Scientist: An aromatic tyrosine sits on a loop at this site, beside helices carrying both charged and uncharged side chains. The target is a LuxR C-terminal-related transcriptional regulator from Kineosporia, and the binder is a 93-residue minibinder.

The target sequence is: MTTDTAARLEEVRHTFARLRCQAGATSDPEQKDRLHRMSAKLLEGAPPVAKSSFYPQHLTGREIDVLAVVGVGATNNEAAQRLGVSTETVKGYLRTAMHKLQATNRYSAVQSARRLRLIP

The starting binder is: MSEEENLDEEELEMFKVIKLEGGELMEKPSDRRKGIKLVRMIKEGKSREELLKEARKIVEEVIKDRPELGIMYEDSIENLNYAVDYILERRKQ

Co-folded model of the target and the binder:
């Protein structure tokens, strides 16, 4: 991966997280749906790398939101601020996401979500 | 021994989905029995509305016993609802 390609990937990741945070802050269902559709377009491209056996992996919107924000380097406090929830709620989202992704830590949870194309 | 070992192949496949989405909710054998009851309700042809009501009841009962799981109440319901809807969609095919 070239340096220019790595910078563009990082930009995509930050943009995805921003769109998810904006959608979470929006009360208008039409605007929220539009923001989610915009974020989904950032996942287009290569197929998932991770194995999918008999069951497609599923995360709730809030579980995706937290992974997206943590995936760009946010602390629990920063993620809580961006998502408008408590740090205990962020910890709960991460614990649930790690369980469903069978990850032992938040880094491996982020990497698993990327392999499954749940976040960029 | 748990009721999981008495599940037929179809019930076991459905329960695997409920167990994955249920996560910590299905940690205890008594709570896994609640998930098996949900599987049997699906097999009996209960309506989607009845199944989602039972899923909510399961979450509430587990959290009543383990209040520390309550912080994830809404996500727990969403996860079990997803499991139910996924199973129902597969059964149409």
């Amino acid at each position: 991966m070239t340096t220019d390609t790595a910078a563009r990937l990082e930009e995509v990741r930050h943009t995805f997280a921003r769109l998810r945070c904006q959608a979470g802050a929006t009360s208008d269902p039409e605007q929220k749906d539009r923001l989610h559709r915009m974020s989904a377009k950032l996942l287009e491209g290569a197929p998932p790398v991770a194995k999918s056996s008999f069951y497609p992996q599923h995360l709730t919107g809030r579980e995706i939101d937290v992974l997206a924000v943590v995936g760009v380097g946010a602390t629990n406090n920063e993620a809580a601020q961006r998502l408008g929830v408590s740090t205990e709620t962020v910890k709960g989202y991460l614990r649930t996401a790690m369980h469903k992704l069978q990850a032992t830590n938040r880094y491996s949870a982020v990497q698993s979500a990327r392999r499954l194309r749940l976040i960029p | 021994m748990s009721e999981e070992e008495n599940l037929d192949e179809e019930e076991l496949e459905m329960f695997k989905v409920i167990k994955l989405e249920g996560g910590e909710l299905m940690e205890k054998p008594s709570d896994r029995r609640k998930g098996i009851k949900l599987v049997r309700m699906i097999k009996e042809g209960k309506s989607r509305e009845e199944l989602l009501k039972e899923a909510r009841k399961i979450v509430e009962e587990v959290i009543k016993d383990r209040p520390e799981l309550g912080i994830m109440y809404e996500d727990s319901i969403e996860n079990l609802n997803y499991a139910v809807d996924y199973i129902l969609e597969r059964r149409k095919q």

Colleague: All the structures and binding outcomes we discuss are computed, not measured. Residues belong to the binder unless we call them the target's.

Scientist: The first mutant has Gly23 to Ser, Asp75 to Trp and Tyr82 to Ser. Loop residue Gly23 grazes target His99. On helix 5, Asp75 hydrogen-bonds to target Thr60 and rests against target Tyr93, while Tyr82 contacts target Tyr55 and His58. Would this bind less well than the start?

Colleague: Yes, far less well in the prediction, with no reliable bound pose. Tryptophan may crowd the aspartate's site and serine may give up aromatic packing, but the three effects can't be separated.

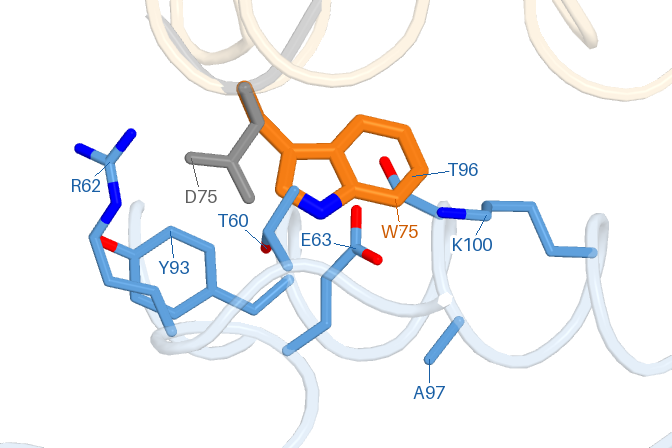
Asp75 to Trp near target Thr60, Glu63 and Tyr93, with the old side chain gray, the new one orange and target residues blue. Here and below, any dashes link polar atoms that lie close in one sampled model; the text counts only contacts that most of the models share.

Scientist: Tyr86, on helix 5, hydrogen-bonds to the backbone of target Phe54 and lies against target Tyr55 and Pro56. What is your verdict on Tyr86 to Leu?

Colleague: Unfavourable; predicted binding goes down, and the binder's placement is uncertain. Leucine has neither a hydroxyl nor a flat ring, so it probably fits that target loop less well.

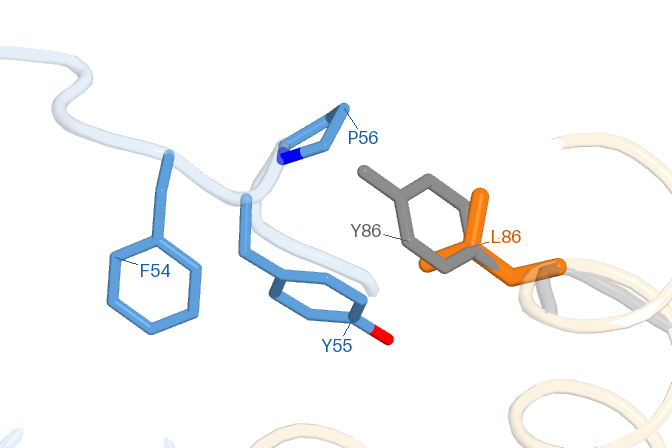
Tyr86 to Leu beside target Phe54, Tyr55 and Pro56.

Scientist: Take Ile71 to Leu, Met72 to Pro and Tyr86 to Arg. In a binder loop, Ile71 touches target Glu88 and Thr89, and Met72 covers target Gly92 and Tyr93. Tyr86 has the contacts just described. Would these make the binder better?

Colleague: Probably not; it looks worse in the prediction, and no clear pose emerges. Proline might distort the loop, or arginine might replace the ring poorly, but neither change is isolated.

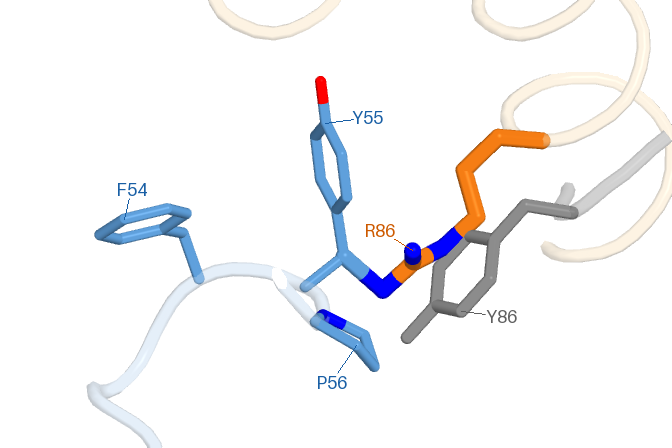
Tyr86 to Arg beside target Phe54, Tyr55 and Pro56.

Scientist: Next come Leu20 to Arg, Glu21 to His and Ile71 to Asn. On helix 2, Leu20 leans on target Tyr55, while Glu21 hydrogen-bonds to target Tyr55 and His58 and forms a salt bridge with target Lys100. Ile71 meets target Glu88 and Thr89. Which way does affinity shift?

Colleague: Upward; predicted affinity rises, making this the best design so far. Arg20 lies against target Lys100 and Gln102, His21 touches that same lysine, and Asn71 makes only faint contact. Glu78 also gains a hydrogen bond to target His58. Arginine's reach may help, though the gain belongs to the three changes together.

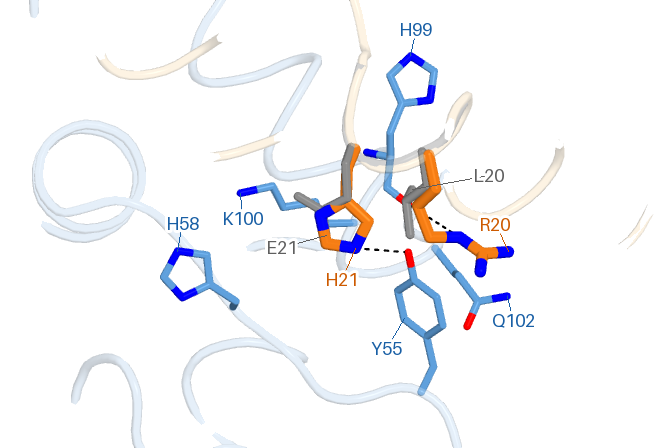
Leu20 to Arg and Glu21 to His near target Tyr55, His58, Lys100 and Gln102.

Scientist: With those three carried forward, Asn79 on helix 5 hydrogen-bonds to target Glu63 and Lys100. After Asn79 to His, does the binder bind more or less avidly?

Colleague: Far less avidly, the prediction suggests, with no dependable pose. Asparagine's small amide can donate to the glutamate while accepting from the lysine, a geometry that a bulkier ring probably can't match.

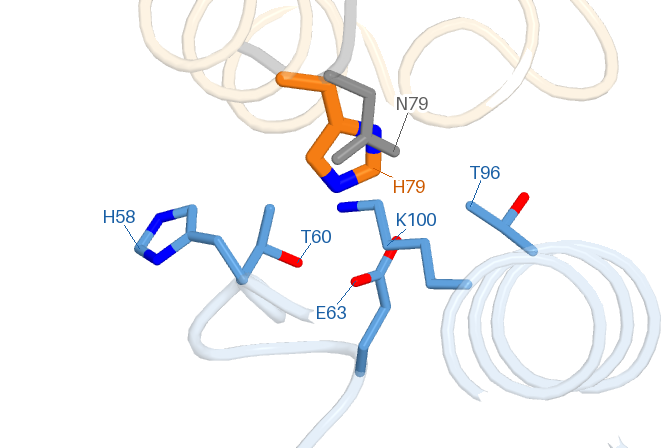
Asn79 to His near target Glu63 and Lys100.

Scientist: Consider Arg20 to Ser, Glu78 to Tyr and Tyr86 to Leu. Arg20 contacts target Lys100 and Gln102, Glu78 on helix 5 bonds to target His58 and touches target Thr60, and Tyr86 meets target Tyr55 and Pro56. Would this bind less well than the best design so far?

Colleague: Yes, it is predicted to bind less well. Ser20 and Leu86 only skim the target. Tyr78 rests on target His58 and Thr60 without the hydrogen bond. New contacts from Glu27 to target Arg95 and from Glu68 to target Glu88 apparently don't compensate.

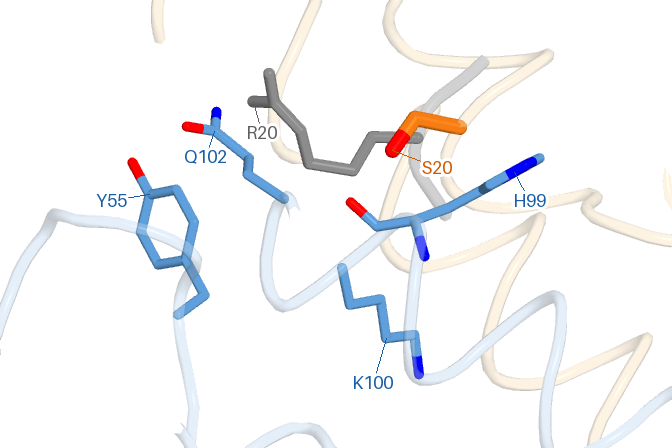
Arg20 to Ser near target His99, Lys100 and Gln102.

Scientist: His21 sits against target Lys100. What verdict would you give His21 to Ala?

Colleague: Unfavourable; computed binding goes down. Ala21 just brushes target Tyr55 and Thr96, and its methyl group is probably too short to reach the lysine.

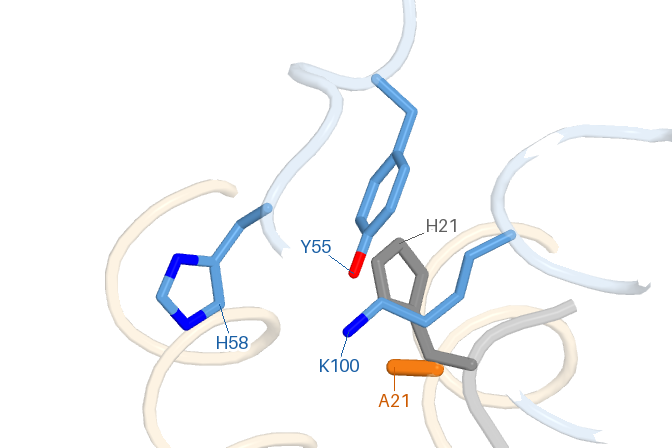
His21 to Ala near target Tyr55, His58 and Lys100.

Scientist: Now combine Arg20 to Met, Asp75 to Leu and Asn79 to Ser. Arg20 touches target Lys100 and Gln102. Asp75 hydrogen-bonds to target Thr60 and Tyr93, and Asn79 to target Glu63 and Lys100. Would that improve the binder?

Colleague: Probably not; the prediction looks far worse and settles on no trustworthy pose. Leucine's side chain can't hydrogen-bond and serine has less reach, so the polar network plausibly fails, although losing the arginine may also matter.

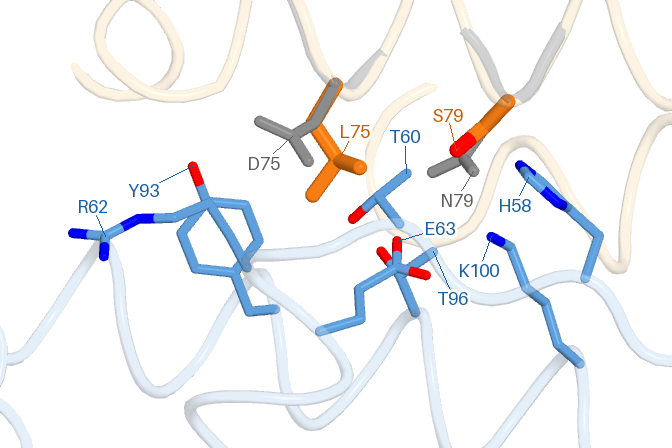
Asp75 to Leu and Asn79 to Ser near target Thr60, Glu63, Tyr93 and Lys100.

Scientist: Lys92, near the end of helix 5, has no lasting contact with the target. In which direction does Lys92 to Arg move affinity?

Colleague: Neither; predicted affinity is about unchanged. Arginine makes no steady contact either, which likely explains it. Lys92 stays.

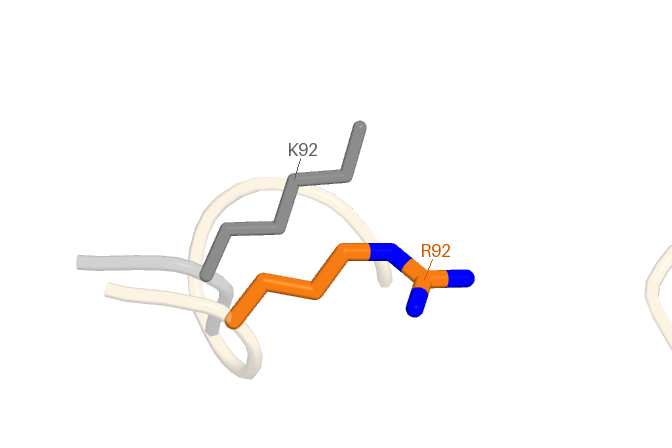
Lys92 to Arg, with no target residue close enough to draw.

Scientist: Met72 lies over target Gly92 and Tyr93. After Met72 to Asp, is binding more or less avid?

Colleague: Much less avid, it seems from the prediction, and the pose is unresolved. A glycine leaves room on a helix surface that a flexible, nonpolar methionine can fill. Aspartate is shorter, and burying its charge there is probably costly.

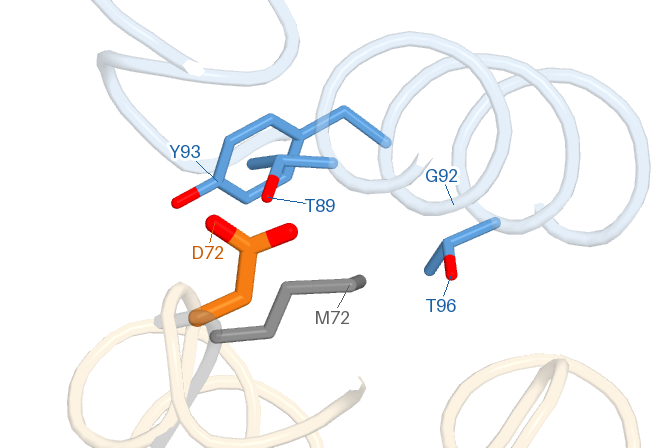
Met72 to Asp near target Gly92 and Tyr93.

Scientist: Asp75 bonds to target Thr60 and Tyr93 and also touches target Arg62. Would the Asp75 to Gln mutant bind less well than the best design so far?

Colleague: Yes, modelled binding is weaker. Gln75 keeps the bond to target Thr60 and adds one to target Glu63, but loses the bond to target Tyr93 and the contact with target Arg62. Arg20 also leaves target Lys100, and Glu78 loses its bond to target His58. The longer, neutral side chain seems to unsettle the wider fit.

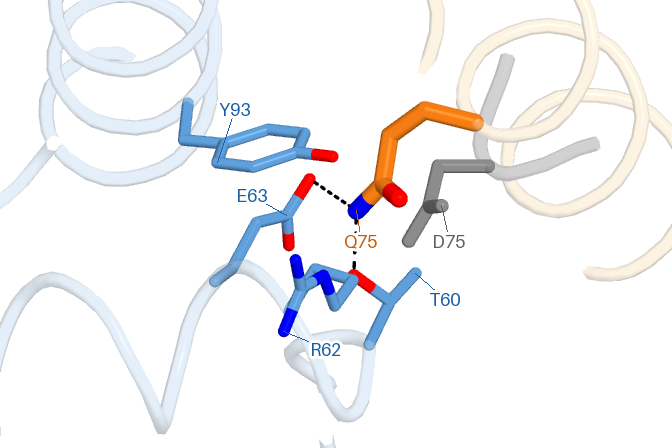
Asp75 to Gln among target Thr60, Arg62, Glu63 and Tyr93.

Scientist: Arg20 runs alongside target Lys100 and Gln102. What is the verdict on Arg20 to Phe?

Colleague: Strongly unfavourable; predicted binding falls a long way, with no convincing pose. A rigid nonpolar ring presumably can't follow the arginine's path along this polar patch.

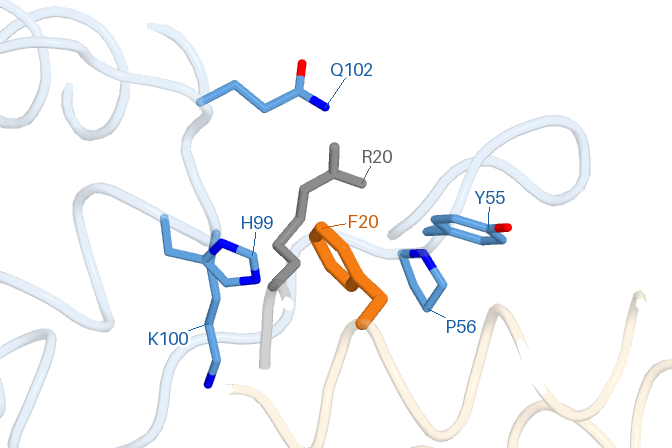
Arg20 to Phe near target Tyr55, Lys100 and Gln102.

Scientist: Back to Asp75, between target Thr60, Arg62 and Tyr93. Would Asp75 to Lys make the binder better?

Colleague: Probably not; it is predicted to be far worse and can't be placed reliably. Lysine can't accept hydrogen bonds as aspartate does, and it would likely bring positive charge close to target Arg62.

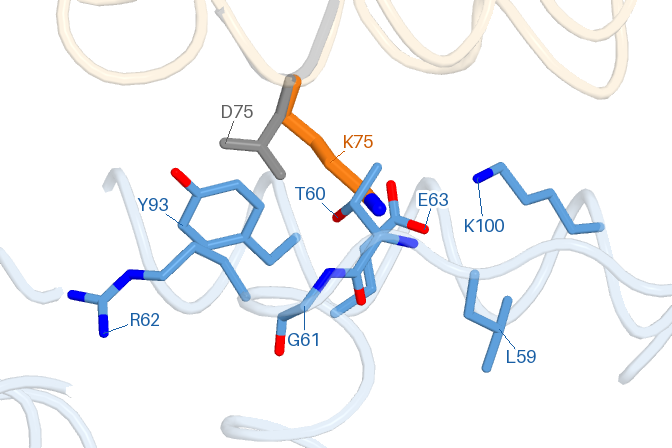
Asp75 to Lys among target Thr60, Arg62, Glu63 and Tyr93.

Scientist: Asn71 only brushes target Ser86, Thr89 and Tyr93. Which way do you predict Asn71 to Glu shifts affinity?

Colleague: Upward; predicted affinity rises sharply, and this becomes the best design so far. Glu71 nestles against target Val85 and Thr89, hydrogen-bonding to the backbone of target Ser86 and to the side chains of target Ser86 and Thr89. Its own backbone bonds to target Tyr93. The extra methylene probably brings its polar tip within reach of these partners.

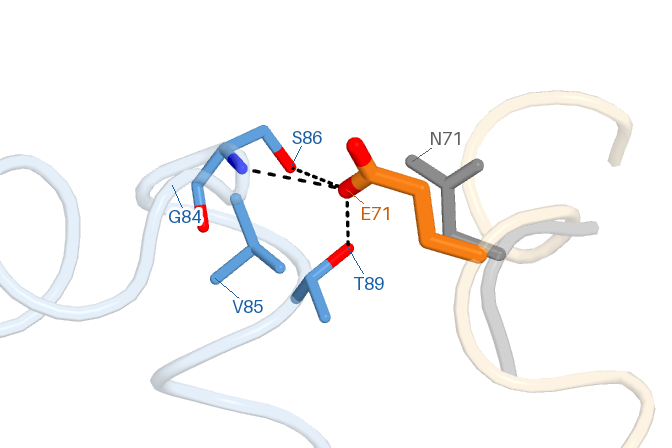
Asn71 to Glu near target Val85, Ser86 and Thr89.

Scientist: Keeping Glu71, take Lys16 to Phe, Arg20 to Tyr and Asn79 to Gln. Lys16 on helix 2 grazes target Tyr55. Arg20 now hydrogen-bonds to target Gln102 and the backbone of target His99 and Lys100, while Asn79 bridges target Glu63 and Lys100. Does this mutant bind more or less avidly?

Colleague: Far less avidly, by the prediction, and without a credible pose. Tyrosine probably can't reproduce the arginine's bonds, and glutamine may overshoot the bridge, but each change's share is unknown.

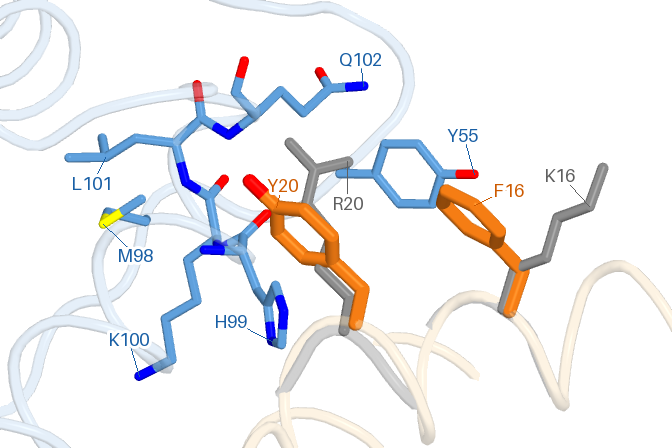
Arg20 to Tyr and Lys16 to Phe near target Tyr55, His99, Lys100 and Gln102.

Scientist: Loop residue Glu24 touches target Gly92 and forms a salt bridge with target Arg95. Would the Glu24 to Val mutant bind less well?

Colleague: No, it is predicted to bind better, and it becomes the best design so far. Val24 sits against target Gly92 and Arg95, and its backbone hydrogen-bonds to target Thr96. That snug fit may be worth more than the salt bridge, even though Arg66 now lies near the like charge of target Arg95 and Tyr86 loses a bond to the backbone of target Phe54.

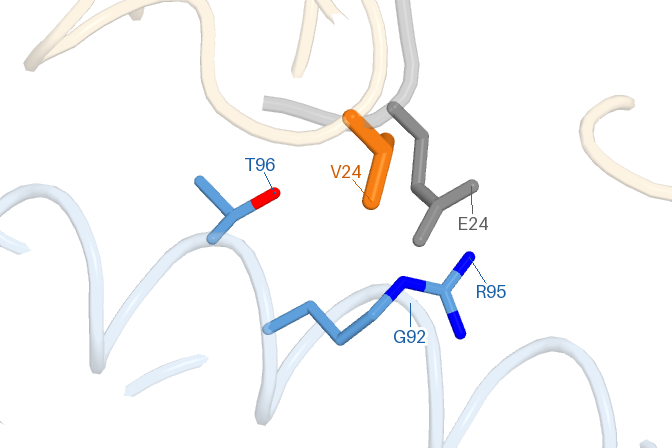
Glu24 to Val near target Gly92, Arg95 and Thr96.

Scientist: With Val24 in place, loop residue Glu68 scarcely reaches target Thr89. What verdict would you give Glu68 to Gln?

Colleague: Neutral; computed binding is flat. Gln68 only skims target Glu88 and Thr89, probably too lightly for the charge to matter. Glu68 stays.

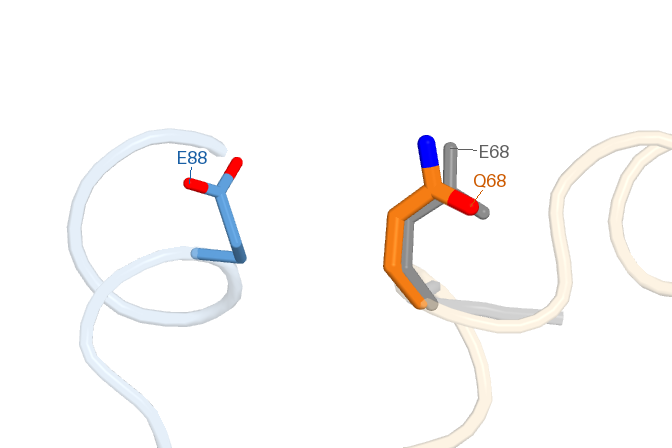
Glu68 to Gln near target Glu88.

Scientist: Glu71 contacts target Val85 and hydrogen-bonds to target Ser86, Thr89 and, through its backbone, Tyr93. Would Glu71 to Gln make the binder better?

Colleague: Probably not; predicted binding looks unchanged, so Glu71 stays. Glutamine makes the same contacts, suggesting that length and hydrogen bonding matter here more than charge.

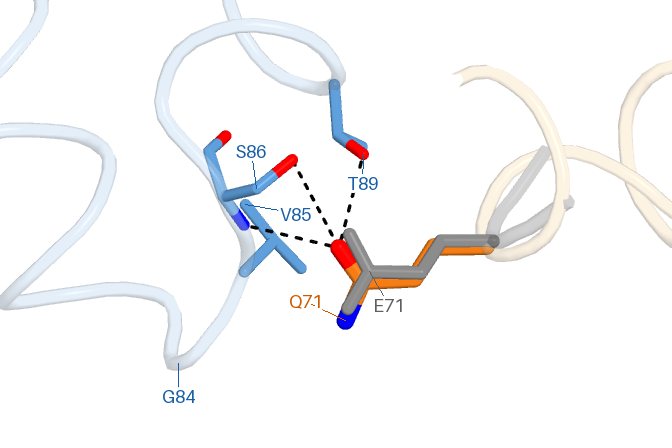
Glu71 to Gln near target Val85, Ser86 and Thr89.

Scientist: Which design is best overall?

Colleague: The one that differs from the start by Leu20 to Arg, Glu21 to His, Glu24 to Val and Ile71 to Glu. It is predicted to bind far better than the start, with a confidently modelled interface.

Its sequence is: MSEEENLDEEELEMFKVIKRHGGVLMEKPSDRRKGIKLVRMIKEGKSREELLKEARKIVEEVIKDRPELGEMYEDSIENLNYAVDYILERRKQ

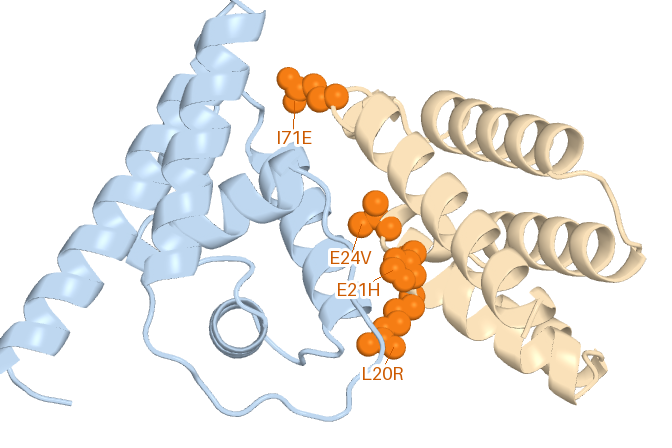
The whole final complex, with the target pale blue, the binder pale orange and side chains that differ from the start as orange spheres.

Scientist: So what does this target want from a binder?

Colleague: The predictions favor short polar side chains on helix 5: Asp75 for target Thr60 and Tyr93, and Asn79 between target Glu63 and Lys100. Glu78 and Tyr82 add contacts with target His58. In the loops, they favor glutamate or glutamine at 71, long enough to bond to target Ser86 and Thr89, and nonpolar Met72 and Val24 around target Gly92. On helix 2, they favor a long, flexible Arg20 reaching target Lys100 and Gln102, and histidine over alanine at 21.

They argue against a longer or positive side chain at 75, histidine at 79, aspartate at 72 and phenylalanine at 20. Leucine is also a poorer choice than tyrosine at 86, at least in the starting design. Conservative changes at 68 and 92, which hardly meet the target, make little predicted difference.